Fitting a nanobody to a PTS EIIA domain

A protein surface that mixes hydrocarbon with charge sets a binder two tasks: to cover the nonpolar side chains closely, and to leave the polar groups beside them with hydrogen-bond partners or access to water. The site considered here, on a PTS EIIA type-2 domain-containing protein from Pleomorphomonas, was such a surface, with leucines, isoleucines and alanines lying among arginines and histidines. All the structures and outcomes described below were predicted by computation, and none was measured.

Target sequence: MELAEMIEPQDVLINHRAASKADLMRDLANLASPRTGIDANTILSLLISRERLGSTGIGSGVAIPHANVPELAASFTLLLRLKQPIDFEAIDEAPVDIIFLTLSPLHKGAAHLSLLASIARNARSAVWLDEVRRAPSPAALHALLAGNAA

Starting nanobody: EVQLVESGGGLVQPGGSLRLSCAASGFTGRFIVIAWFRQAPGKEREGVSGILISLITTYYADSVKGRFTISSDNAKNTVYLQMNSLRPEDTAVYYCARNDNLSDYADYDGAMDYWGKGTLVTVSS

The two are predicted to dock like this:
Amino acid sequence: MELAEMIEPQDVLINHRAASKADLMRDLANLASPRTGIDANTILSLLISRERLGSTGIGSGVAIPHANVPELAASFTLLLRLKQPIDFEAIDEAPVDIIFLTLSPLHKGAAHLSLLASIARNARSAVWLDEVRRAPSPAALHALLAGNAA
Amino acid sequence: EVQLVESGGGLVQPGGSLRLSCAASGFTGRFIVIAWFRQAPGKEREGVSGILISLITTYYADSVKGRFTISSDNAKNTVYLQMNSLRPEDTAVYYCARNDNLSDYADYDGAMDYWGKGTLVTVSS
Repeated sequence: MELAEMIEPQDVLINHRAASKADLMRDLANLASPRTGIDANTILSLLISRERLGSTGIGSGVAIPHANVPELAASFTLLLRLKQPIDFEAIDEAPVDIIFLTLSPLHKGAAHLSLLASIARNARSAVWLDEVRRAPSPAALHALLAGNAA
Repeated sequence: EVQLVESGGGLVQPGGSLRLSCAASGFTGRFIVIAWFRQAPGKEREGVSGILISLITTYYADSVKGRFTISSDNAKNTVYLQMNSLRPEDTAVYYCARNDNLSDYADYDGAMDYWGKGTLVTVSS
């Protein structure tokens, strides 16, 4: 599975600033709302409920905040690179600067899980993460999601 | 050594319930997929349900949604499949499988690194 097929170029953002995990979660909901047609407070509530079960900070500066959204017609993924890393309560206690927000319809077969698994697999590569952090533009960053970025 | 041991299969009447268990070694704190597959006589093996450990994310095949629930008990390294409202077409050998490499779709059997021996579920009057 290639991440480039799951993320629209307009849904790749860089140089984002957030003061805290709570602020970031609100920012993610506000960014996703116009793209999905789902109320931002609904998205935020679902993200917070999922995060309460355990941090989605998976290590190496990566977090995958995610939720199932009942009214959502199709999956939505946003890639956000922060200007400065923040504390996300990640499992390795490292601050997070790479965010994959993933929202999925209820009962969407294996696609949602497989997308999260693909992100976790890519995040195992320090070389790839270094390239993601150095990408000079959203377009360059999106190109890296294809796995053979030139 | 990774071992996957299924249990809980048996004979049950239509409308009944069964709970399958998959005892797996060493999955706590890891980002891996544990999934249930099933194979009915004369049919291809198909994905039933799966869970991405540590990210607490699940999937269900369309044919079982609303009837089956997958869960994990990380302290016991065990994944469960609660099967309710069973139908004759649910009759199959159910296999627990594990994808450590996260190499492909979670419902694709070719992606799985390890397999259990299976447990038979028969739904019949």

Residues are numbered sequentially along each chain, without an antibody numbering scheme. In the starting model, the nanobody's CDR1 placed Phe31 against target Ile58 and Ile91. In CDR2, Leu52 and Thr57 rested on target Leu113 and Leu116, while the Leu55 backbone hydrogen-bonded to target Arg50 and His66. CDR3 ran along the target helix from Ala110 to Arg124. Every mutant carried two nanobody substitutions, so the effect of either one could only be inferred.

The first mutant, V33Y/N101E, was expected to be a much weaker binder than the starting design. Val33 in CDR1 had packed on target Leu113, while Asn101 in CDR3 only grazed target Arg121 and Arg124. No reliable pose emerged. Glutamate might have suited those arginines, but the bulky tyrosine may not have fitted in place of valine.

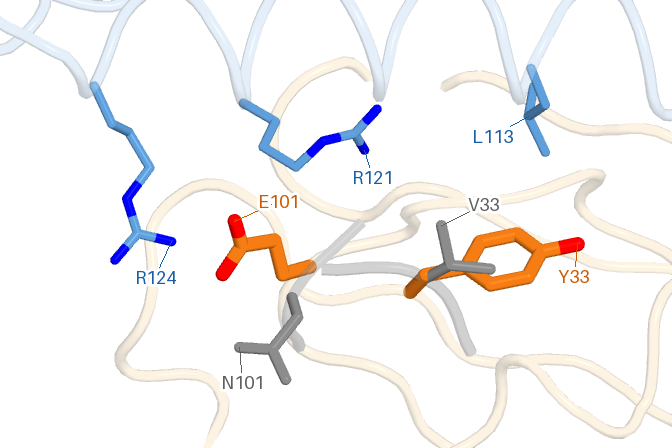
V33Y/N101E near target Leu113, Arg121 and Arg124, with old side chains in gray, new ones in orange and target residues in blue. Dashes in these pictures mark polar contacts in a single prediction; the discussion ignores those that don't recur across predictions.

With T57A/A106V, the modelled interface improved. Ala57 gave up the threonine's hydrogen bond to target His66 and its contact with Leu116, but stayed on Leu113. In CDR3, Val106 kept the backbone hydrogen bond to target Ser114 and added packing on Ala110, Leu113 and Ser114. Nanobody Leu55 also gained target Thr56 and Ile64, although Val33 and Leu52 lost some packing. The added nonpolar contact plausibly outweighed the lost hydrogen bond, and both substitutions were carried forward.

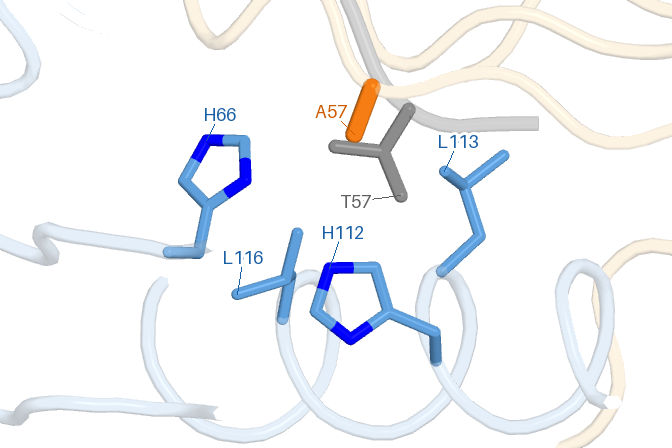
T57A beside target His66, His112, Leu113 and Leu116.

Y59L/Y105R made the modelled interface deteriorate sharply relative to this new best design. Tyr59 in CDR2 had covered target Gly109, Ala110 and Leu113, and leucine no longer reached Gly109. Tyr105 in CDR3 had merely brushed target Ser114, and arginine found no steady partner. A flat ring may cover the small helix residues better than a branched chain does.

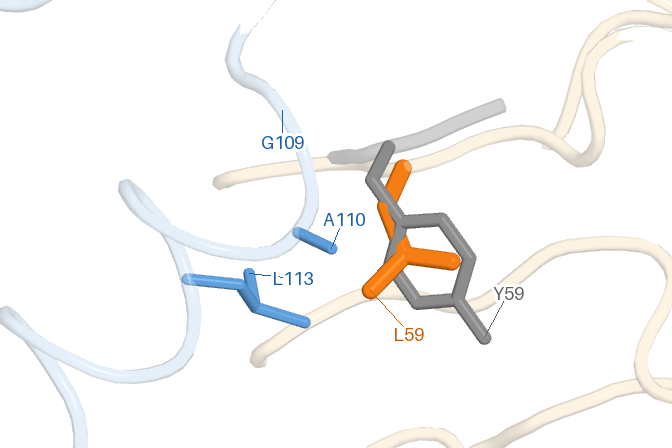
Y59L beside target Gly109, Ala110 and Leu113.

G50L/L55T, both in CDR2, was expected to be a far weaker binder and could not be placed with confidence. Gly50 had lain at the edge of target Leu113, where leucine may have lacked room. Leu55 had packed on target Thr56, Ile58 and Ile64, a largely nonpolar patch that the shorter, more polar threonine would probably fill poorly.

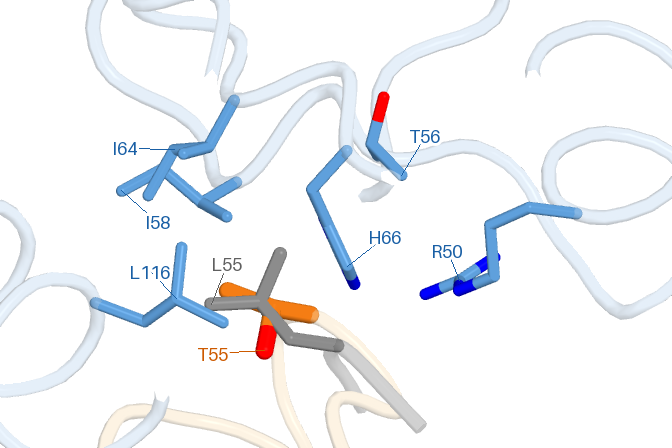
L55T among target Arg50, Thr56, Ile58, Ile64, His66 and Leu116.

For L52I/Y59Q, the modelled interface deteriorated greatly, again leaving no dependable pose. Isoleucine moved the branch point of the side chain that had rested on target Leu113 and Leu116, while glutamine replaced the ring over target Gly109 and Ala110 with a flexible amide. Either could have disturbed the fit of CDR2 against the helix.

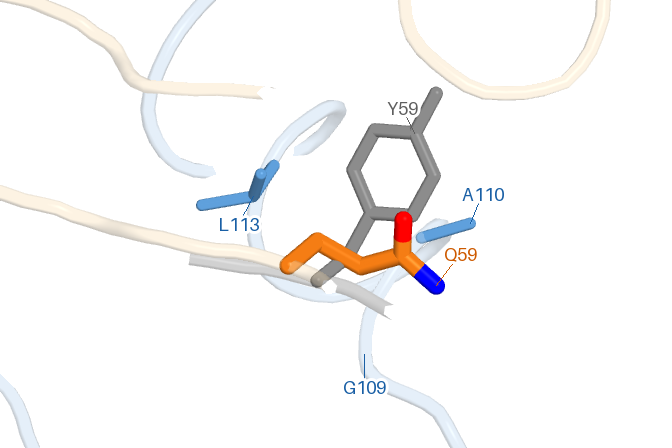
Y59Q near target Gly109, Ala110 and Leu113.

L55I/Y105F was expected to be a weaker binder than the best design so far. Ile55 retained target Ile58, Ile64 and the backbone hydrogen bond to Arg50, but lost Thr56 and the bond to His66. Nanobody Ala57 also slipped off target Leu113. Phe105 gained packing on target Met1 and Ser114, evidently without compensating. Shape seemed to matter at position 55, since the two isomers are similarly hydrophobic.

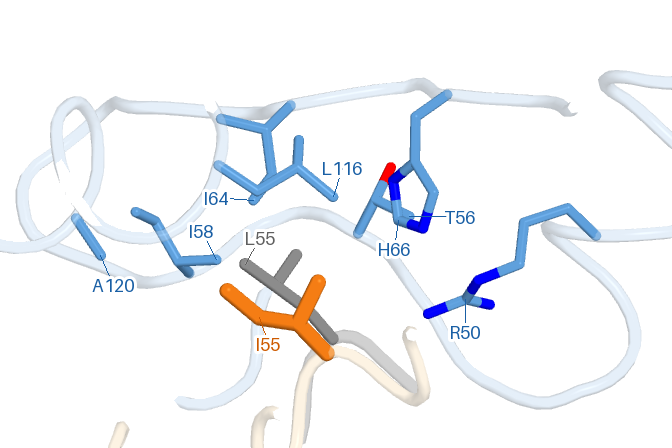
L55I among target Arg50, Thr56, Ile58, Ile64 and His66.

The modelled interface improved with F31L/N101R, which became the best design so far. Leu31 kept the packing on target Ile58 and the backbone hydrogen bond to Arg124, but lost Ile91. Arg101, like the asparagine before it, scarcely met target Arg121 and Arg124. These contacts did not explain the gain.

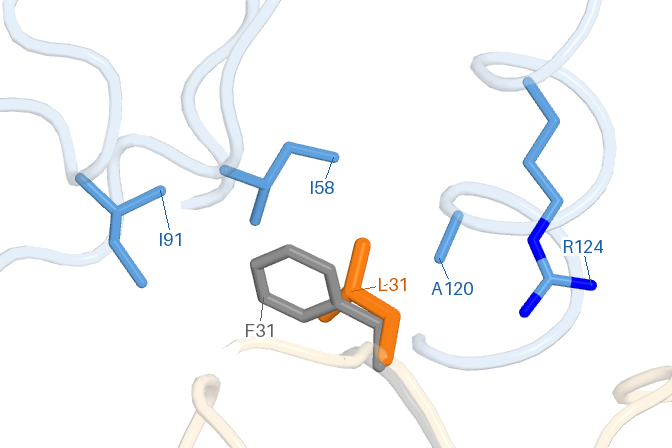
F31L near target Ile58, Ile91, Ala120 and Arg124.

A57S/Y59T was expected to be a much weaker binder than that design. Ser57 only skimmed target Leu113, on which alanine had packed. Thr59 preserved the tyrosine's contacts and added a hydrogen bond to the backbone of target Ala110, but nanobody Val106 lost both its packing on Ala110 and its backbone bond to Ser114. The new polar contact may have come at the expense of CDR3's seating.

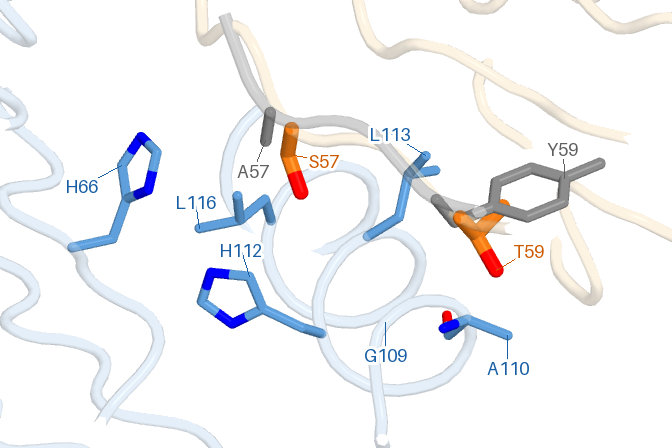
A57S/Y59T near target His66, Gly109, Ala110, His112, Leu113 and Leu116.

With L52I/A57G, the modelled interface deteriorated severely. Ile52 added target Ala117 to the leucine's contacts, but Gly57 had no methyl group to lay on Leu113. Nanobody Val106 again lost its hydrogen bond to target Ser114, while Lys65 and Asp104 made new contacts. Glycine may also have loosened CDR2.

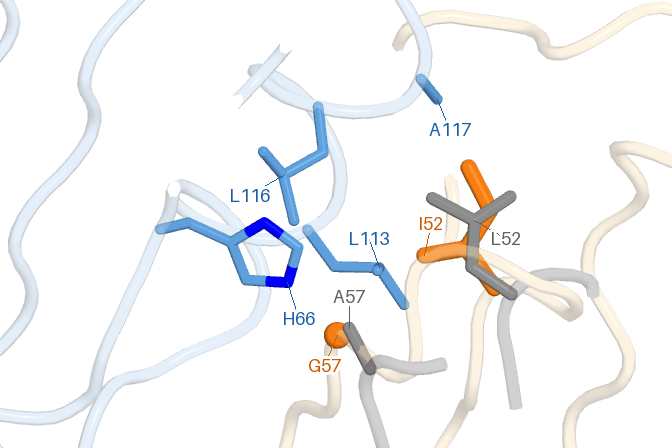
L52I/A57G near target His66, Leu113, Leu116 and Ala117.

L102Y/Y105T, both in CDR3, was expected to be a far weaker binder. Leu102 had packed on target Ala117, Ala120 and Arg124, with a backbone hydrogen bond to Arg121. Tyrosine kept only a glancing contact with Arg121, and Thr105 remained peripheral. Nanobody Leu31 and Asp100 both lost their backbone bonds to target Arg124, suggesting that this end of the interface had shifted.

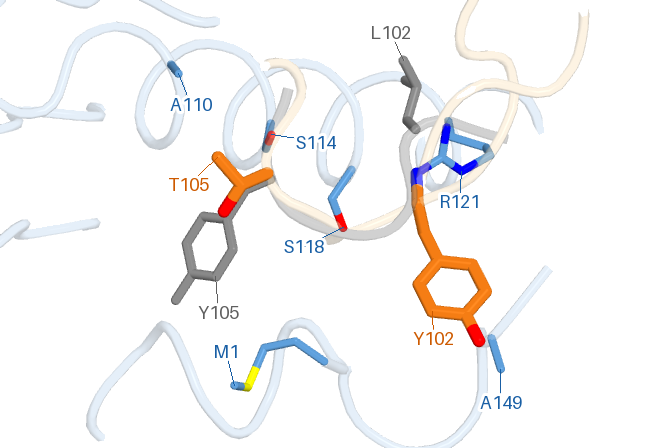
L102Y/Y105T near target Met1, Ser114, Ser118 and Arg121, with the old binder laid onto the new pose.

G50I/Y59S caused the modelled interface to deteriorate. Ile50 now packed on target Leu113, whereas Ser59 lost that residue and hydrogen-bonded to the Ala110 backbone. Nanobody Asp104 gained a salt bridge to target Arg121, but Val106 came away from Ala110 and Ser114. As with threonine, a small hydroxyl side chain at position 59 accompanied a less well seated Val106.

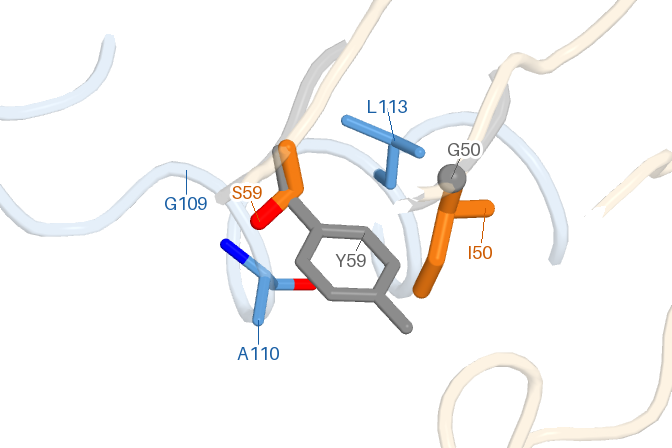
G50I/Y59S beside target Gly109, Ala110 and Leu113.

S54T/S103D left the modelled interface about as good as before. Both serines had been marginal to it. Thr54 in CDR2 gained packing on target Ile91 and a backbone hydrogen bond to Arg50, and Asp103 in CDR3 lay against target Arg121, but nanobody Leu102 lost target Ala120. Gains and losses may have cancelled, and neither substitution was kept.

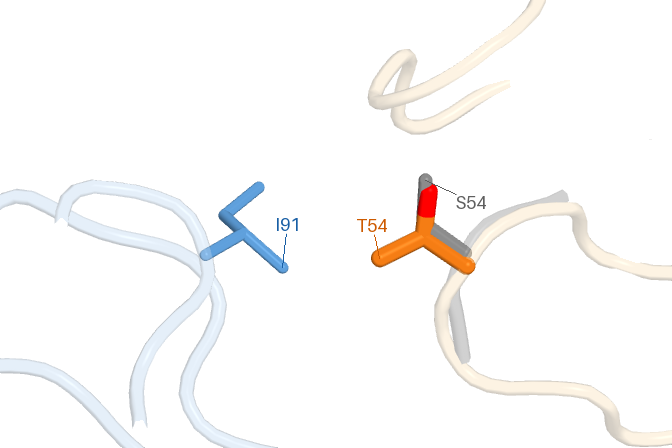
S54T beside target Ile91.

I51P/L52Q was expected to be a much weaker binder, with no trustworthy pose. Ile51 had hardly touched target Leu113, but proline removes a backbone NH and could have distorted the start of CDR2. Glutamine brought a polar amide to where Leu52 had met target Leu113 and Leu116.

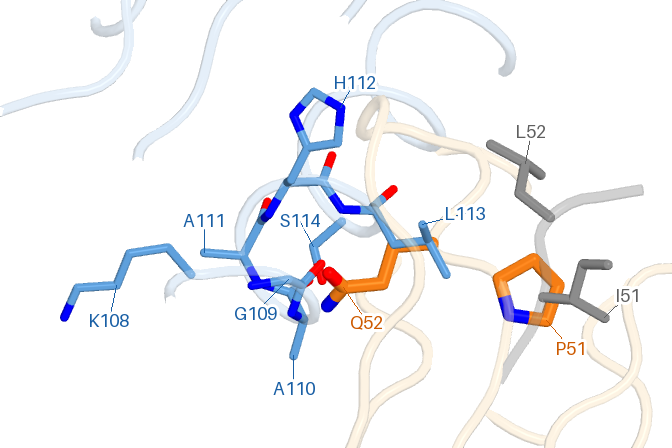
I51P/L52Q near target Gly109, Ala110, His112 and Leu113, with the mutant laid onto the earlier design's pose.

With L52F/S54A, the modelled interface improved, and both substitutions were retained. Phe52 spanned target Leu113, Leu116 and Ala117, and nanobody Leu55 gained Leu116, while Ala54 stayed at the margin. Isoleucine had reached the same residues in an unfavorable mutant, so any advantage probably lay in how the broad ring covered them.

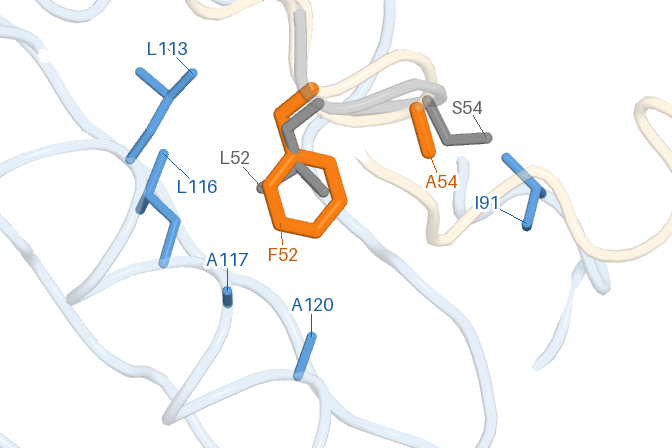
L52F/S54A near target Ile91, Leu113, Leu116, Ala117 and Ala120.

A57L/L102F was expected to be a far weaker binder than this latest best design. Leu57 extended to target His66, His112 and Leu116, and Phe102 added packing on target Arg121. However, nanobody Ile56 lost a backbone hydrogen bond to target Arg50, and Val106 lost Ala110. The larger side chains may have crowded their neighbors out of position.

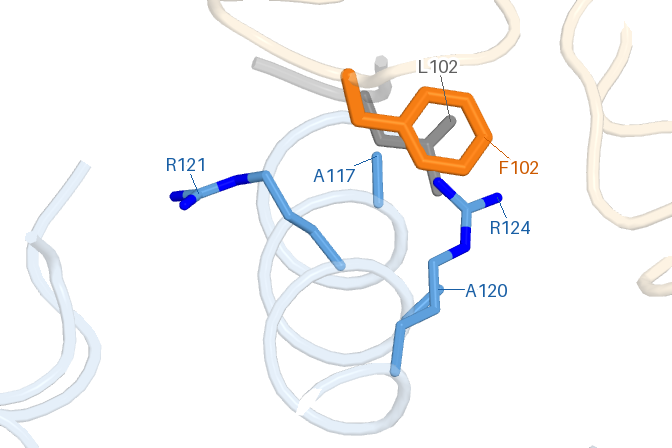
L102F beside target Ala117, Ala120, Arg121 and Arg124.

The modelled interface deteriorated with G50S/Y59F. Ser50, like glycine, only grazed target Leu113. Phe59 kept target Gly109 and Ala110 and added Leu113, while nanobody Phe52 exchanged Leu113 for Ala120. That shift may have been costly, but the contacts did not show which substitution caused it.

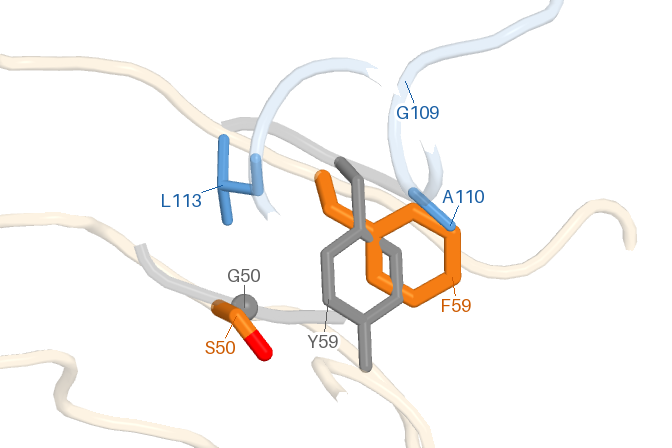
G50S/Y59F beside target Gly109, Ala110 and Leu113.

The best design overall therefore carried F31L/L52F/S54A/T57A/N101R/A106V. It had a confidently modelled interface and was expected to be a much stronger binder than the starting nanobody.

Final nanobody: EVQLVESGGGLVQPGGSLRLSCAASGFTGRLIVIAWFRQAPGKEREGVSGIFIALIATYYADSVKGRFTISSDNAKNTVYLQMNSLRPEDTAVYYCARNDRLSDYVDYDGAMDYWGKGTLVTVSS

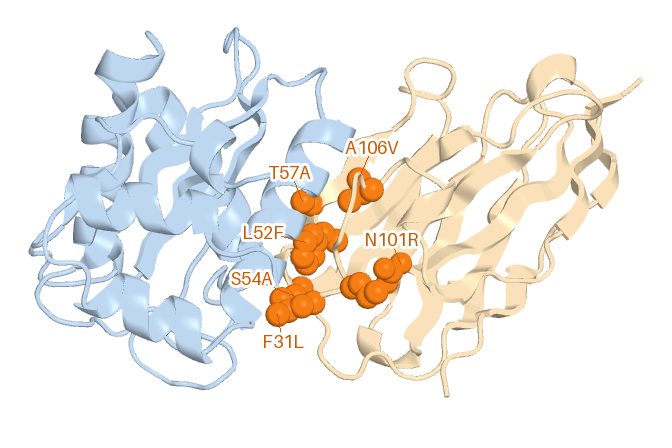
The final complex, with the target in pale blue, the nanobody in pale orange and the side chains that differ from the start as orange spheres.

For this target, the predictions favored closely fitted nonpolar side chains along the helix bearing Leu113. On the nanobody, these were an aromatic Phe52 over target Leu113, Leu116 and Ala117, a small Ala57 and a compact Val106 against Leu113, and Leu102 over Ala117 and Ala120. Tyr59 covered target Gly109 and Ala110, while Leu55 and Leu31 met the patch around target Ile58. The polar target residues Arg50, His66, Ser114, Arg121 and Arg124 were engaged through backbone hydrogen bonds, including those of nanobody Leu55, Val106, Leu102 and Asp100.

With the caution that every substitution was tested in a pair, the predictions argued against enlarging nanobody Gly50, replacing Tyr59 or Tyr105, placing β-branched or polar side chains at 52 or 55, moving away from alanine at 57, or putting a ring at 102. They gave little reward for a new hydrogen bond, salt bridge or larger side chain when the existing contacts of CDR2 and CDR3 were disturbed along with it.